A binder at this site has to cover exposed hydrophobic side chains on a largely helical surface while accommodating the many charged groups, mostly acidic, that lie among them. The target is a YbjN domain-containing protein from Actinomycetes, and the binder is a nanobody of 116 residues.

Target sequence: MGEEISHREAVAEVLRAALDDSGIAWDQPSSDPWTFVAQLPGTRKLSTTCSLRVGEQTLSLNAFVVRRPDENFEEFYRWMLERNTRIYGLSYALDRLGDVYLVGRLPLSAVTPDEIDRLLGTVLENADEPFNQLLELGFASAIRREWEWRVKRGESTRNLEAFGRITGADE

Starting nanobody sequence: EVKLVESGGGLVQPGGSLRLSCAASGSDSLLHTMGWYRQTPGKQRDLVADITIFGRTKYGDSVKGRFTISRDNTKNTVYLQMNSLKPEDTAVYYCYGQTASGEKYWGQGTQVTVSS

Modelled complex:
């Protein structure tokens, strides 16, 4: 394996170039130059933070989805487990605090620009696209309280319009 | 379920231009890849162009340099600018979309005819 540039370094360069070519903002923690922290812009969320680490044998991906739900844990987690059967290359998982991530790993030999693009697309499809549905499942009481508080004070409810099934505003 | 709706086809003289649009709607409307295939009678559909949500493009050899694909992710819409049109570009153009997991969706097609 004695090469001028290691396979690990070559894969890290492929990842860096793919992020740059896609116009995705990224940064590296000073303590770990093998980690790329990317901010994926979304339509439901302002951004999704996605950490990609080039290990010695695998590329690891962790993307933040939502914080620990407030309620409705059984339906919330069941939804995720059922959706895991259809997700390309990643799965919903909980961290030690109960916050929800999409996680996955692939061998370094499988890292290509097309594969990176597809995995980042999977993050958007499963962290951004269903975001409002996840909020309805796990945070309905907080949404209802915020809507009622704004109505009571005569303030705008415009940013809650997506949740009409919870608030009753669609009736 | 994703619904794809094309617009912009028609009749144009050789050397002319057309712009196709395709909008995706539905609960799973965020598509990783969107683009166009085209089909002439008796032949299989051929890739014209596609683009990912991150802007990676692919073009069929016969259209490189003449066609430009783009997309607006906030509108779930893909566009094909077709310049320097030739009679051999005459075909039904089908919008397609594909999720990151590989599920494909097709529009109903729009006729493009290049004739003097």
């Amino acid at each position: 394996m004695g090469e001028e540039i290691s396979h690990r370094e070559a894969v890290a360069e492929v990842l860096r170039a793919a992020l740059d070519d896609s116009g995705i903002a990224w940064d590296q923690p000073s303590s770990d130059p093998w980690t790329f922290v990317a901010q994926l812009p979304g339509t439901r969320k302002l951004s999704t933070t996605c950490s990609l680490r080039v290990g010695e044998q695998t590329l690891s991906l962790n993307a933040f989805v939502v914080r620990r739900p407030d309620e409705n844990f059984e339906e919330f987690y069941r939804w995720m487990l059922e959706r895991n059967t259809r997700i390309y290359g990643l799965s919903y998982a909980l961290d030690r605090l109960g916050d929800v991530y999409l996680v996955g790993r692939l061998p370094l030999s499988a890292v290509t620009p097309d594969e990176i693009d597809r995995l980042l697309g999977t993050v958007l499809e499963n962290a951004d696209e269903p975001f409002n549905q996840l909020l309805e499942l796990g945070f309905a009481s907080a949404i209802r309280r915020e809507w009622e508080w704004r109505v009571k004070r005569g303030e705008s409810t415009r940013n809650l319009e997506a949740f009409g099934r919870i608030t009753g505003a669609d009736e | 379920e994703v619904k794809l709706v094309e617009s912009g086809g028609g009749l144009v003289q050789p050397g002319g231009s057309l712009r196709l649009s395709c909008a995706a709607s539905g609960s799973d409307s965020l598509l990783h890849t969107m683009g166009w295939y085209r089909q002439t009678p008796g032949k299989q559909r051929d890739l014209v162009a596609d683009i990912t949500i991150f802007g990676r493009t692919k073009y069929g050899d016969s259209v490189k340099g003449r066609f430009t694909i783009s997309r607006d992710n906030t509108k779930n819409t893909v566009y094909l600018q077709m310049n320097s049109l030739k009679p051999e570009d005459t075909a039904v153009y089908y919008c397609y979309g594909q999720t990151a997991s590989g599920e494909k969706y097709w529009g109903q097609g729009t006729q493009v005819t290049v004739s003097s």

Residues are numbered sequentially along each chain, without an antibody numbering scheme. All structures and outcomes are computed, and none is confirmed by experiment.

In the starting model, the binder's CDR1 places L30 against target L124, while H32 hydrogen-bonds to target D117 and rests on R118. In CDR2, T52 also bonds to target D117, I53 touches L124, F54 lies against I24, D117, L120, G121 and L124, and R56 pairs with D114. In CDR3, T99 touches target E125, and the A100 backbone bonds to target R118 and E125.

## Candidate 1: R56M

After R56M in CDR2, the predicted affinity for the target is higher. Arginine forms a salt bridge with target D114 and touches P113 and D117, whereas methionine lies against all three without a charge. Elsewhere, binder S29 gains a hydrogen bond to target E129, and binder A100 meets target G121. Exposed salt bridges often contribute little, so these gains may outweigh the lost pairing. The swap is carried forward.

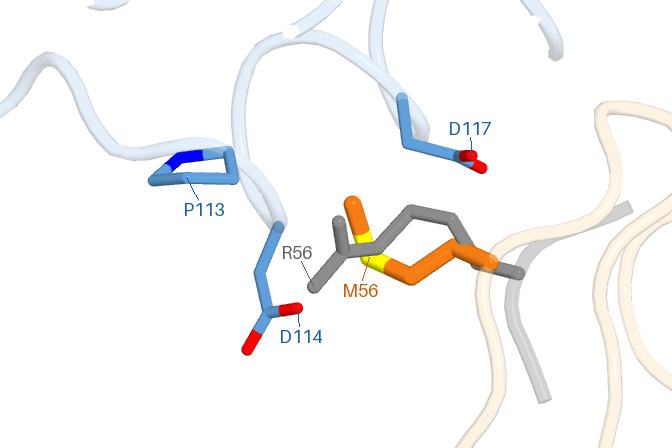
R56M beside target P113, D114 and D117, with the old side chain in gray, the new one in orange and target residues in blue. Each close-up shows one of several predicted models, with close polar atoms joined by dashes; the description keeps to bonds found in a majority of the models.

## Candidate 2: F54W

The CDR2 swap F54W is flagged as probably far looser than the best design so far. Phenylalanine sits against target S22, I24, D117, L120, G121 and L124, a patch with a nonpolar core. With tryptophan, the binder cannot be placed reliably, which suggests that the larger ring does not fit. F54 stays.

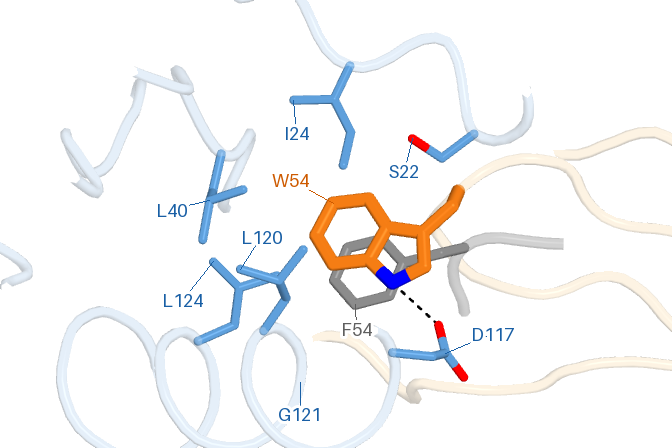
F54W among target S22, I24, L40, D117, L120, G121 and L124.

## Candidate 3: F54D

For the binder in complex with the target, F54D is predicted to be a strongly affinity-reducing change. The phenyl ring covers target I24, L120 and L124, but the aspartate variant yields no dependable binding geometry. A short carboxylate would leave those side chains uncovered and could repel target D117. The swap is dropped.

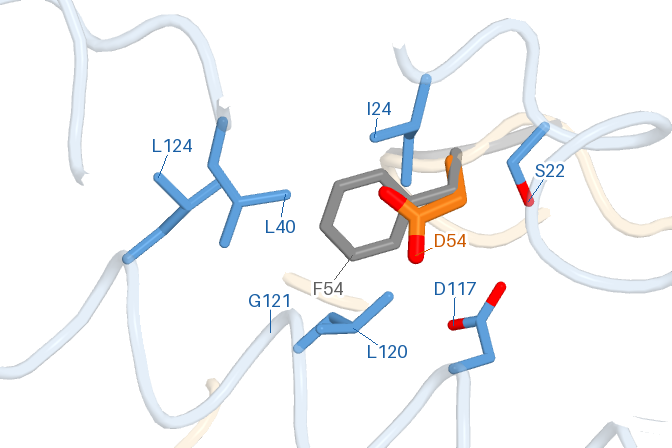
F54D laid onto the earlier design's pose, with target residues including I24, D117, L120 and L124.

## Candidate 4: H32N

If the binder takes on H32N in CDR1, its engagement with the target will likely be severely impaired. Histidine hydrogen-bonds to both the backbone and the side chain of target D117 and rests against R118. With asparagine, the modelled complex is uncertain. The smaller amide may lack the reach to reproduce those bonds, and H32 is retained.

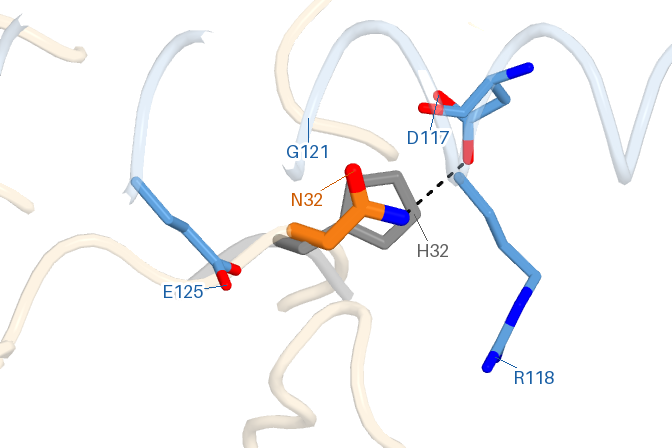
H32N near target D117, R118, G121 and E125.

## Candidate 5: H32F and F54L

After H32F and F54L together, the predicted affinity is much lower. Binder F32 touches target D117, R118 and G121 and bonds through its backbone to E125, but the histidine's hydrogen bonds to D117 are gone. Binder L54 reaches only I24 and L120 of the target patch. The pose also shifts, separating binder S29 from target E129 and binder M56 from target P113 and D114. Either swap could contribute to the loss, and neither is kept.

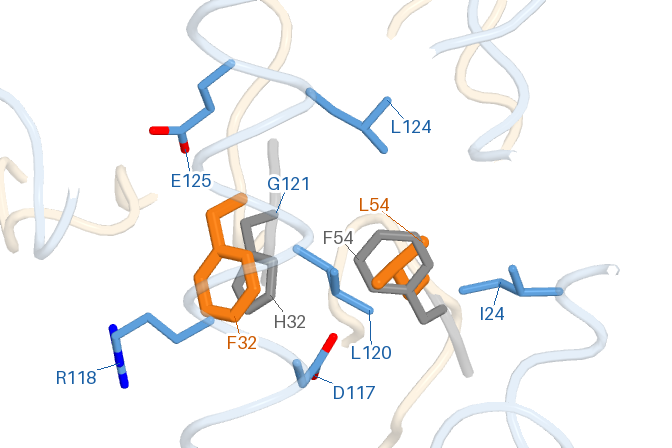
H32F and F54L with target I24, D117, R118, L120, G121, L124 and E125.

## Candidate 6: L30I and L31I

The CDR1 pair L30I and L31I is predicted to bind more tightly than the best design so far. In that design, L30 no longer has a consistent target contact. I30 lies against target L124, E125 and E129 and adds a backbone hydrogen bond to E129, while position 31 makes no lasting contact as either residue. The β-branched side chains may favor a loop shape that meets the helix better, although their separate effects are unknown. Both are carried forward.

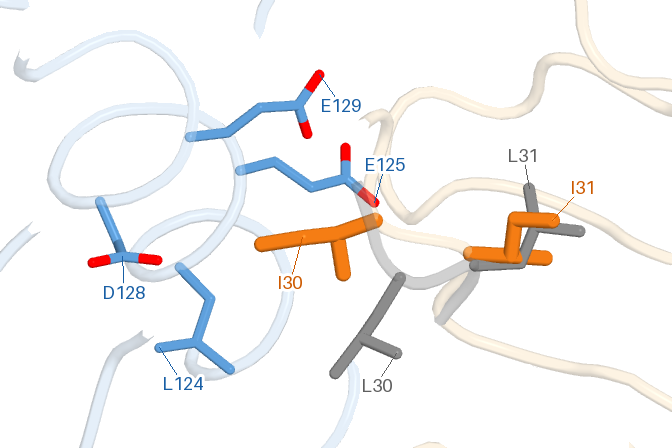
L30I and L31I with target L124, E125, D128 and E129.

## Candidate 7: H32F and M56K

In the modelled complex, H32F with M56K is an affinity-reducing change. F32 again trades the hydrogen bonds to target D117 for packing and a backbone bond to E125. Binder K56 leaves target P113 and D114 to pair with D117, bond to S22 and touch D21. In CDR1, D28 switches from target R44 to R83 and bonds through its backbone to E129, bringing like charges close. Binder S29 loses target E129, and binder I30 loses target E125. The new contacts apparently do not repay these losses, and both swaps are dropped.

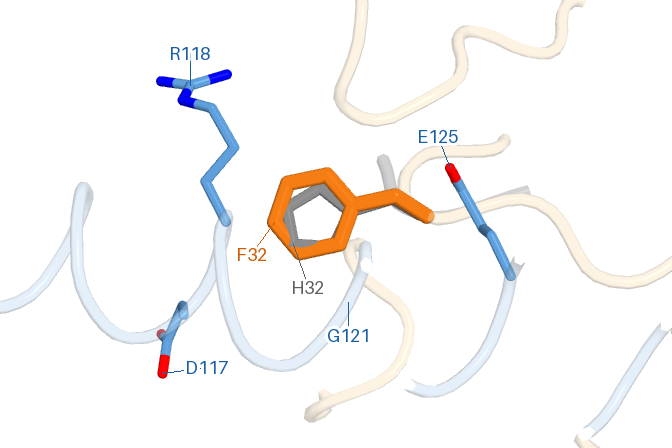
H32F beside target D117, R118, G121 and E125.

## Candidate 8: D28N and T99L

If the binder takes on D28N in CDR1 and T99L in CDR3, its engagement is expected to be roughly preserved. D28 forms a salt bridge and a backbone hydrogen bond with target R44, whereas N28 only grazes E129. L99 meets target E125 more fully than threonine does. Binder S29 and H32 gain backbone bonds to target E129 and E125, respectively, and binder I30 reaches target D128, while binder A100 loses target G121. Gains and losses seem to balance, and the pair is not adopted.

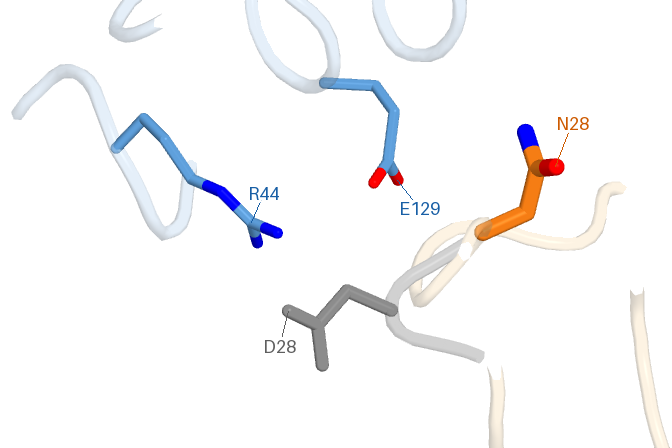
D28N with target R44 and E129.

## Candidate 9: T99L

After T99L alone, the computed affinity is much lower. Leucine, like threonine, merely brushes target E125. Binder I30 loses its contact with that residue, and binder F54 gains one with target S22. These small changes do not explain so large a drop, but the contrast with candidate 8 suggests that the effect of L99 depends on position 28. T99 stays.

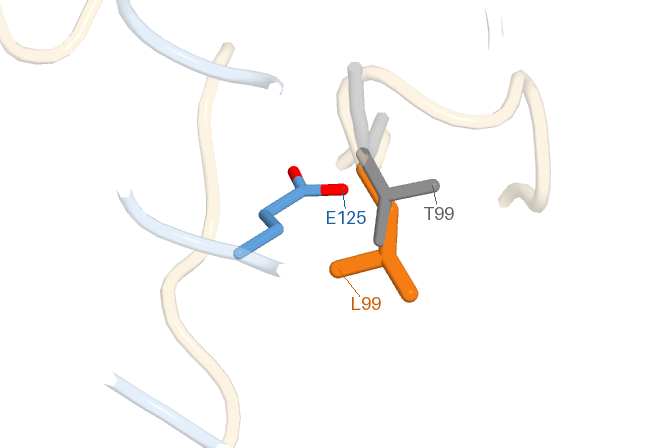
T99L beside target E125.

## Candidate 10: I53P

The prediction flags I53P in CDR2 as probably far looser than the best design so far. Isoleucine rests on target L124, and the proline variant has no reliable placement. Proline removes a backbone NH and restricts the chain, so it may distort the loop that also presents binder T52 and F54. I53 is retained.

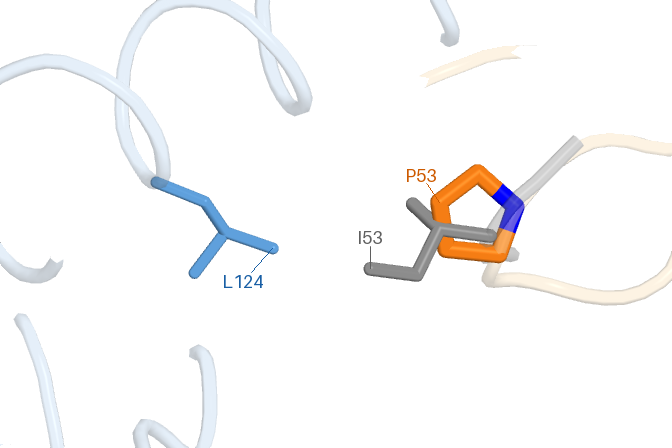
I53P laid onto the earlier design's pose, next to target L124.

## Candidate 11: F54Y

For the bound nanobody, F54Y is predicted to reduce affinity sharply. Tyrosine adds only a hydroxyl to the ring that covers target I24, L120, G121 and L124, yet no convincing complex emerges. The patch may offer that hydroxyl neither room nor a suitable hydrogen-bond partner. The swap is set aside.

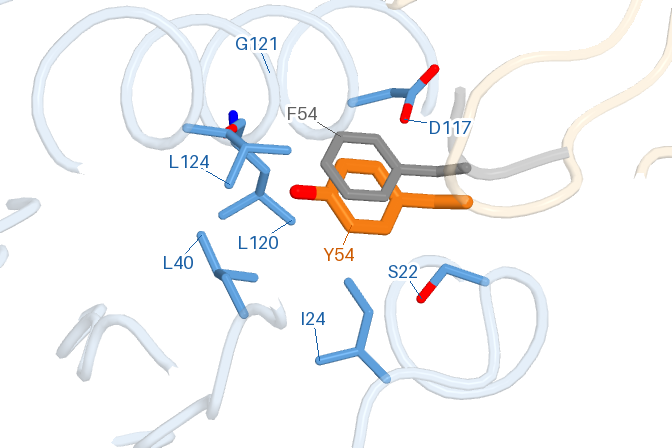
F54Y among target S22, I24, L40, D117, L120, G121 and L124.

## Candidate 12: K58R

If the binder takes on K58R in CDR2, its engagement is expected to be greatly impaired. In the best design so far, K58 forms a salt bridge with target D114, whereas arginine holds no consistent contact. Because the charge is unchanged, the length or shape of the side chain probably matters. K58 stays.

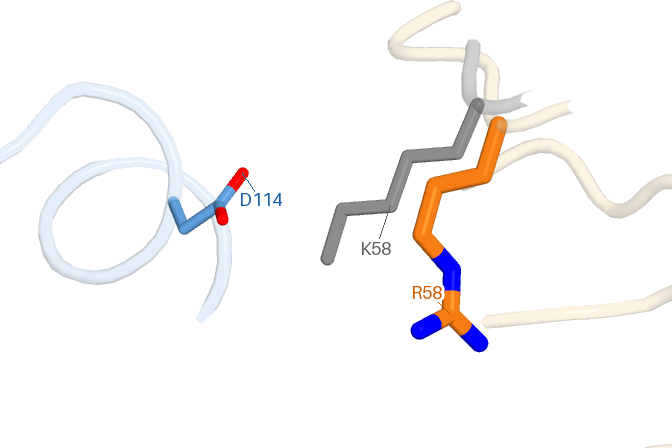
K58R with target D114.

## Candidate 13: F54M

After F54M, the predicted affinity is far lower. The ring's contacts around target L120, G121 and L124 give way to an uncertain pose. Methionine is nonpolar but flexible, which suggests that this patch needs the flat, rigid shape of phenylalanine as well as its hydrophobicity. F54 is retained.

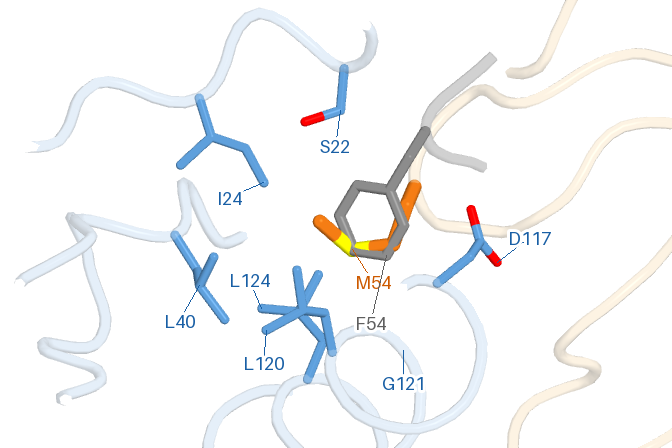
F54M among target S22, I24, L40, D117, L120, G121 and L124.

## Candidate 14: S29V and M56R

The pair S29V and M56R is probably indistinguishable in modelled affinity from the best design so far. In CDR1, valine loses serine's hydrogen bond to target E129 and only skims that residue. Binder R56 restores the salt bridge with target D114 and keeps contact with P113 and D117. Candidate 1 favors methionine, so either valine compensates or that preference depends on context; the contacts do not settle which. Neither swap is kept.

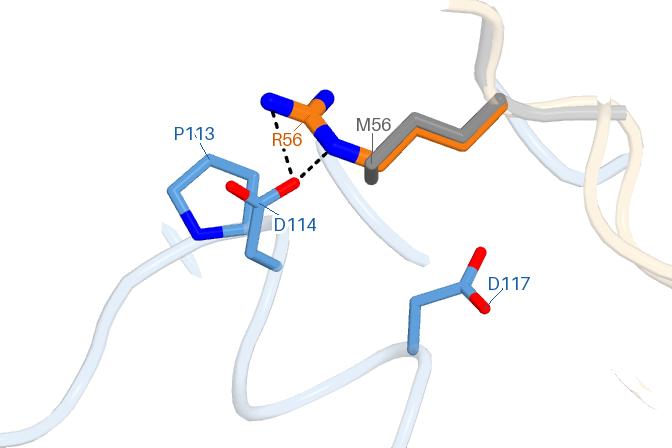
M56R beside target P113, D114 and D117.

## Candidate 15: S101I

For the binder in complex with the target, S101I in CDR3 is computed to be a strongly affinity-reducing change. The serine backbone hydrogen-bonds to target E125, but with isoleucine no trustworthy pose is found. A bulky nonpolar side chain may crowd this polar part of the interface. S101 stays.

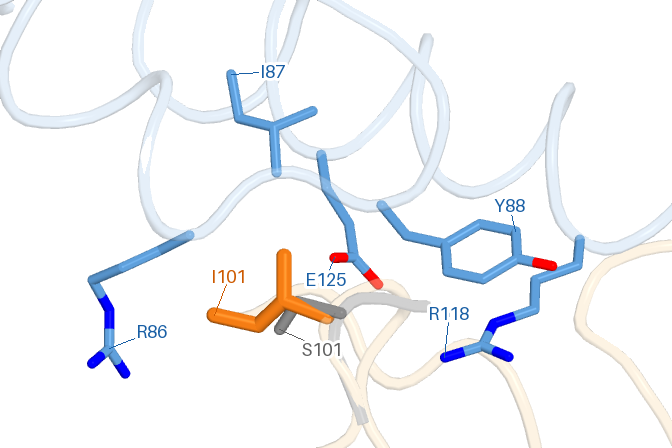
S101I laid onto the earlier design's pose, with target R86, I87, Y88, R118 and E125.

## Candidate 16: S29K

If the binder takes on S29K in CDR1, its engagement is predicted to be enhanced. Lysine lies against target E129 in place of serine's hydrogen bond. Binder S101 gains a hydrogen bond to target E125, while binder I30 loses contact with that glutamate. A positive charge plausibly suits this acidic stretch, although no salt bridge appears for K29. The swap is carried forward.

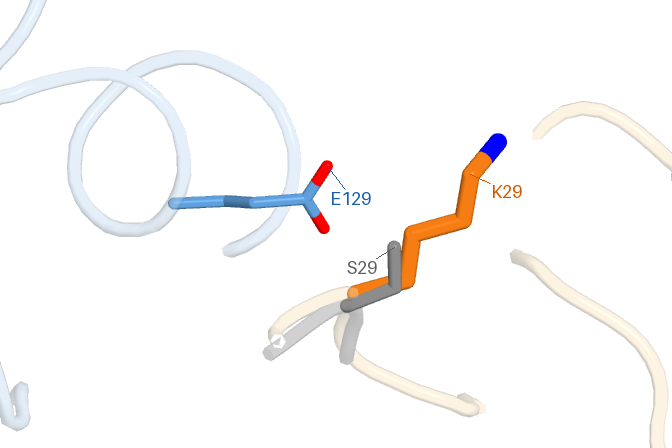
S29K beside target E129.

## Candidate 17: D28E

After D28E in CDR1, the predicted affinity is about the same. Glutamate keeps the salt bridge with target R44 and exchanges the backbone hydrogen bond for packing against it. This loop contact seems to tolerate either length of acid, and D28 is retained.

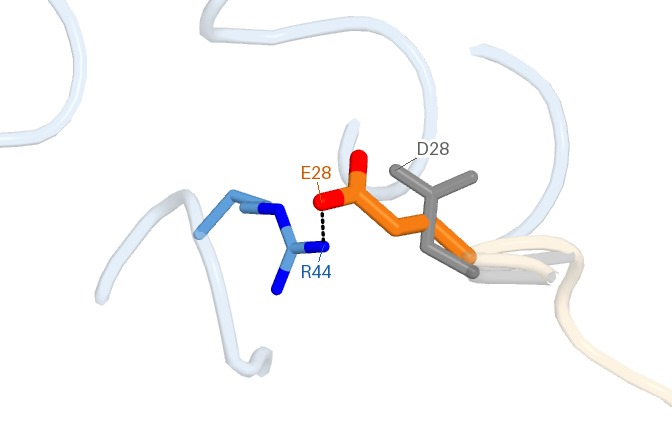
D28E beside target R44.

## The resulting design

The best design overall is candidate 16, which carries S29K, L30I, L31I and R56M. Its predicted binding is far better than that of the starting nanobody, and its interface is modelled with confidence.

Final sequence: EVKLVESGGGLVQPGGSLRLSCAASGSDKIIHTMGWYRQTPGKQRDLVADITIFGMTKYGDSVKGRFTISRDNTKNTVYLQMNSLKPEDTAVYYCYGQTASGEKYWGQGTQVTVSS

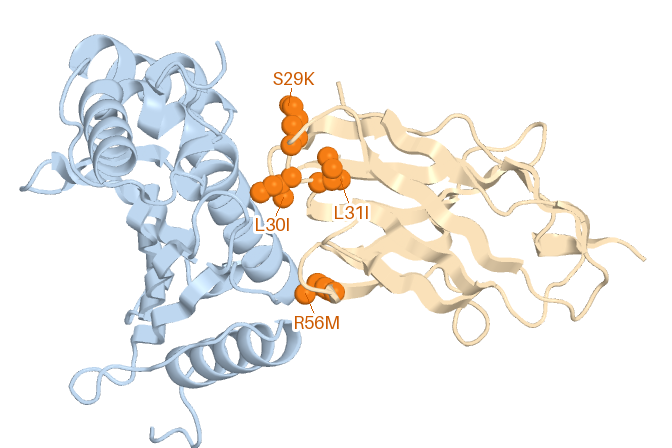
The whole final complex, with the target in pale blue, the binder in pale orange and side chains that differ from the start as orange spheres.

## What the predictions favor

The predictions favor a phenylalanine at binder position 54, seated against target I24, L120, G121 and L124, with binder I53 and I30 also covering L124. The support for I30 comes only in combination with I31. Beside this nonpolar core, binder H32 and T52 supply hydrogen bonds to target D117, although T52 is never varied.

Around the edge, the favored binder residues are lysine at 58 for target D114, lysine at 29 near target E129 and, less firmly, methionine at 56 over target P113, D114 and D117. Either acid at binder position 28 pairs with target R44. In CDR3, the small residues A100 and S101 bring backbone hydrogen bonds to target E125.

The swaps to avoid are larger, more polar or non-aromatic replacements for binder F54, proline at 53, arginine at 58, isoleucine at 101 and leucine at 99 on its own. Every candidate that replaces H32 also fares worse. Even conservative swaps such as F54Y and K58R carry large predicted costs, so this target appears to need a close match in side-chain shape as well as in charge and hydrophobicity.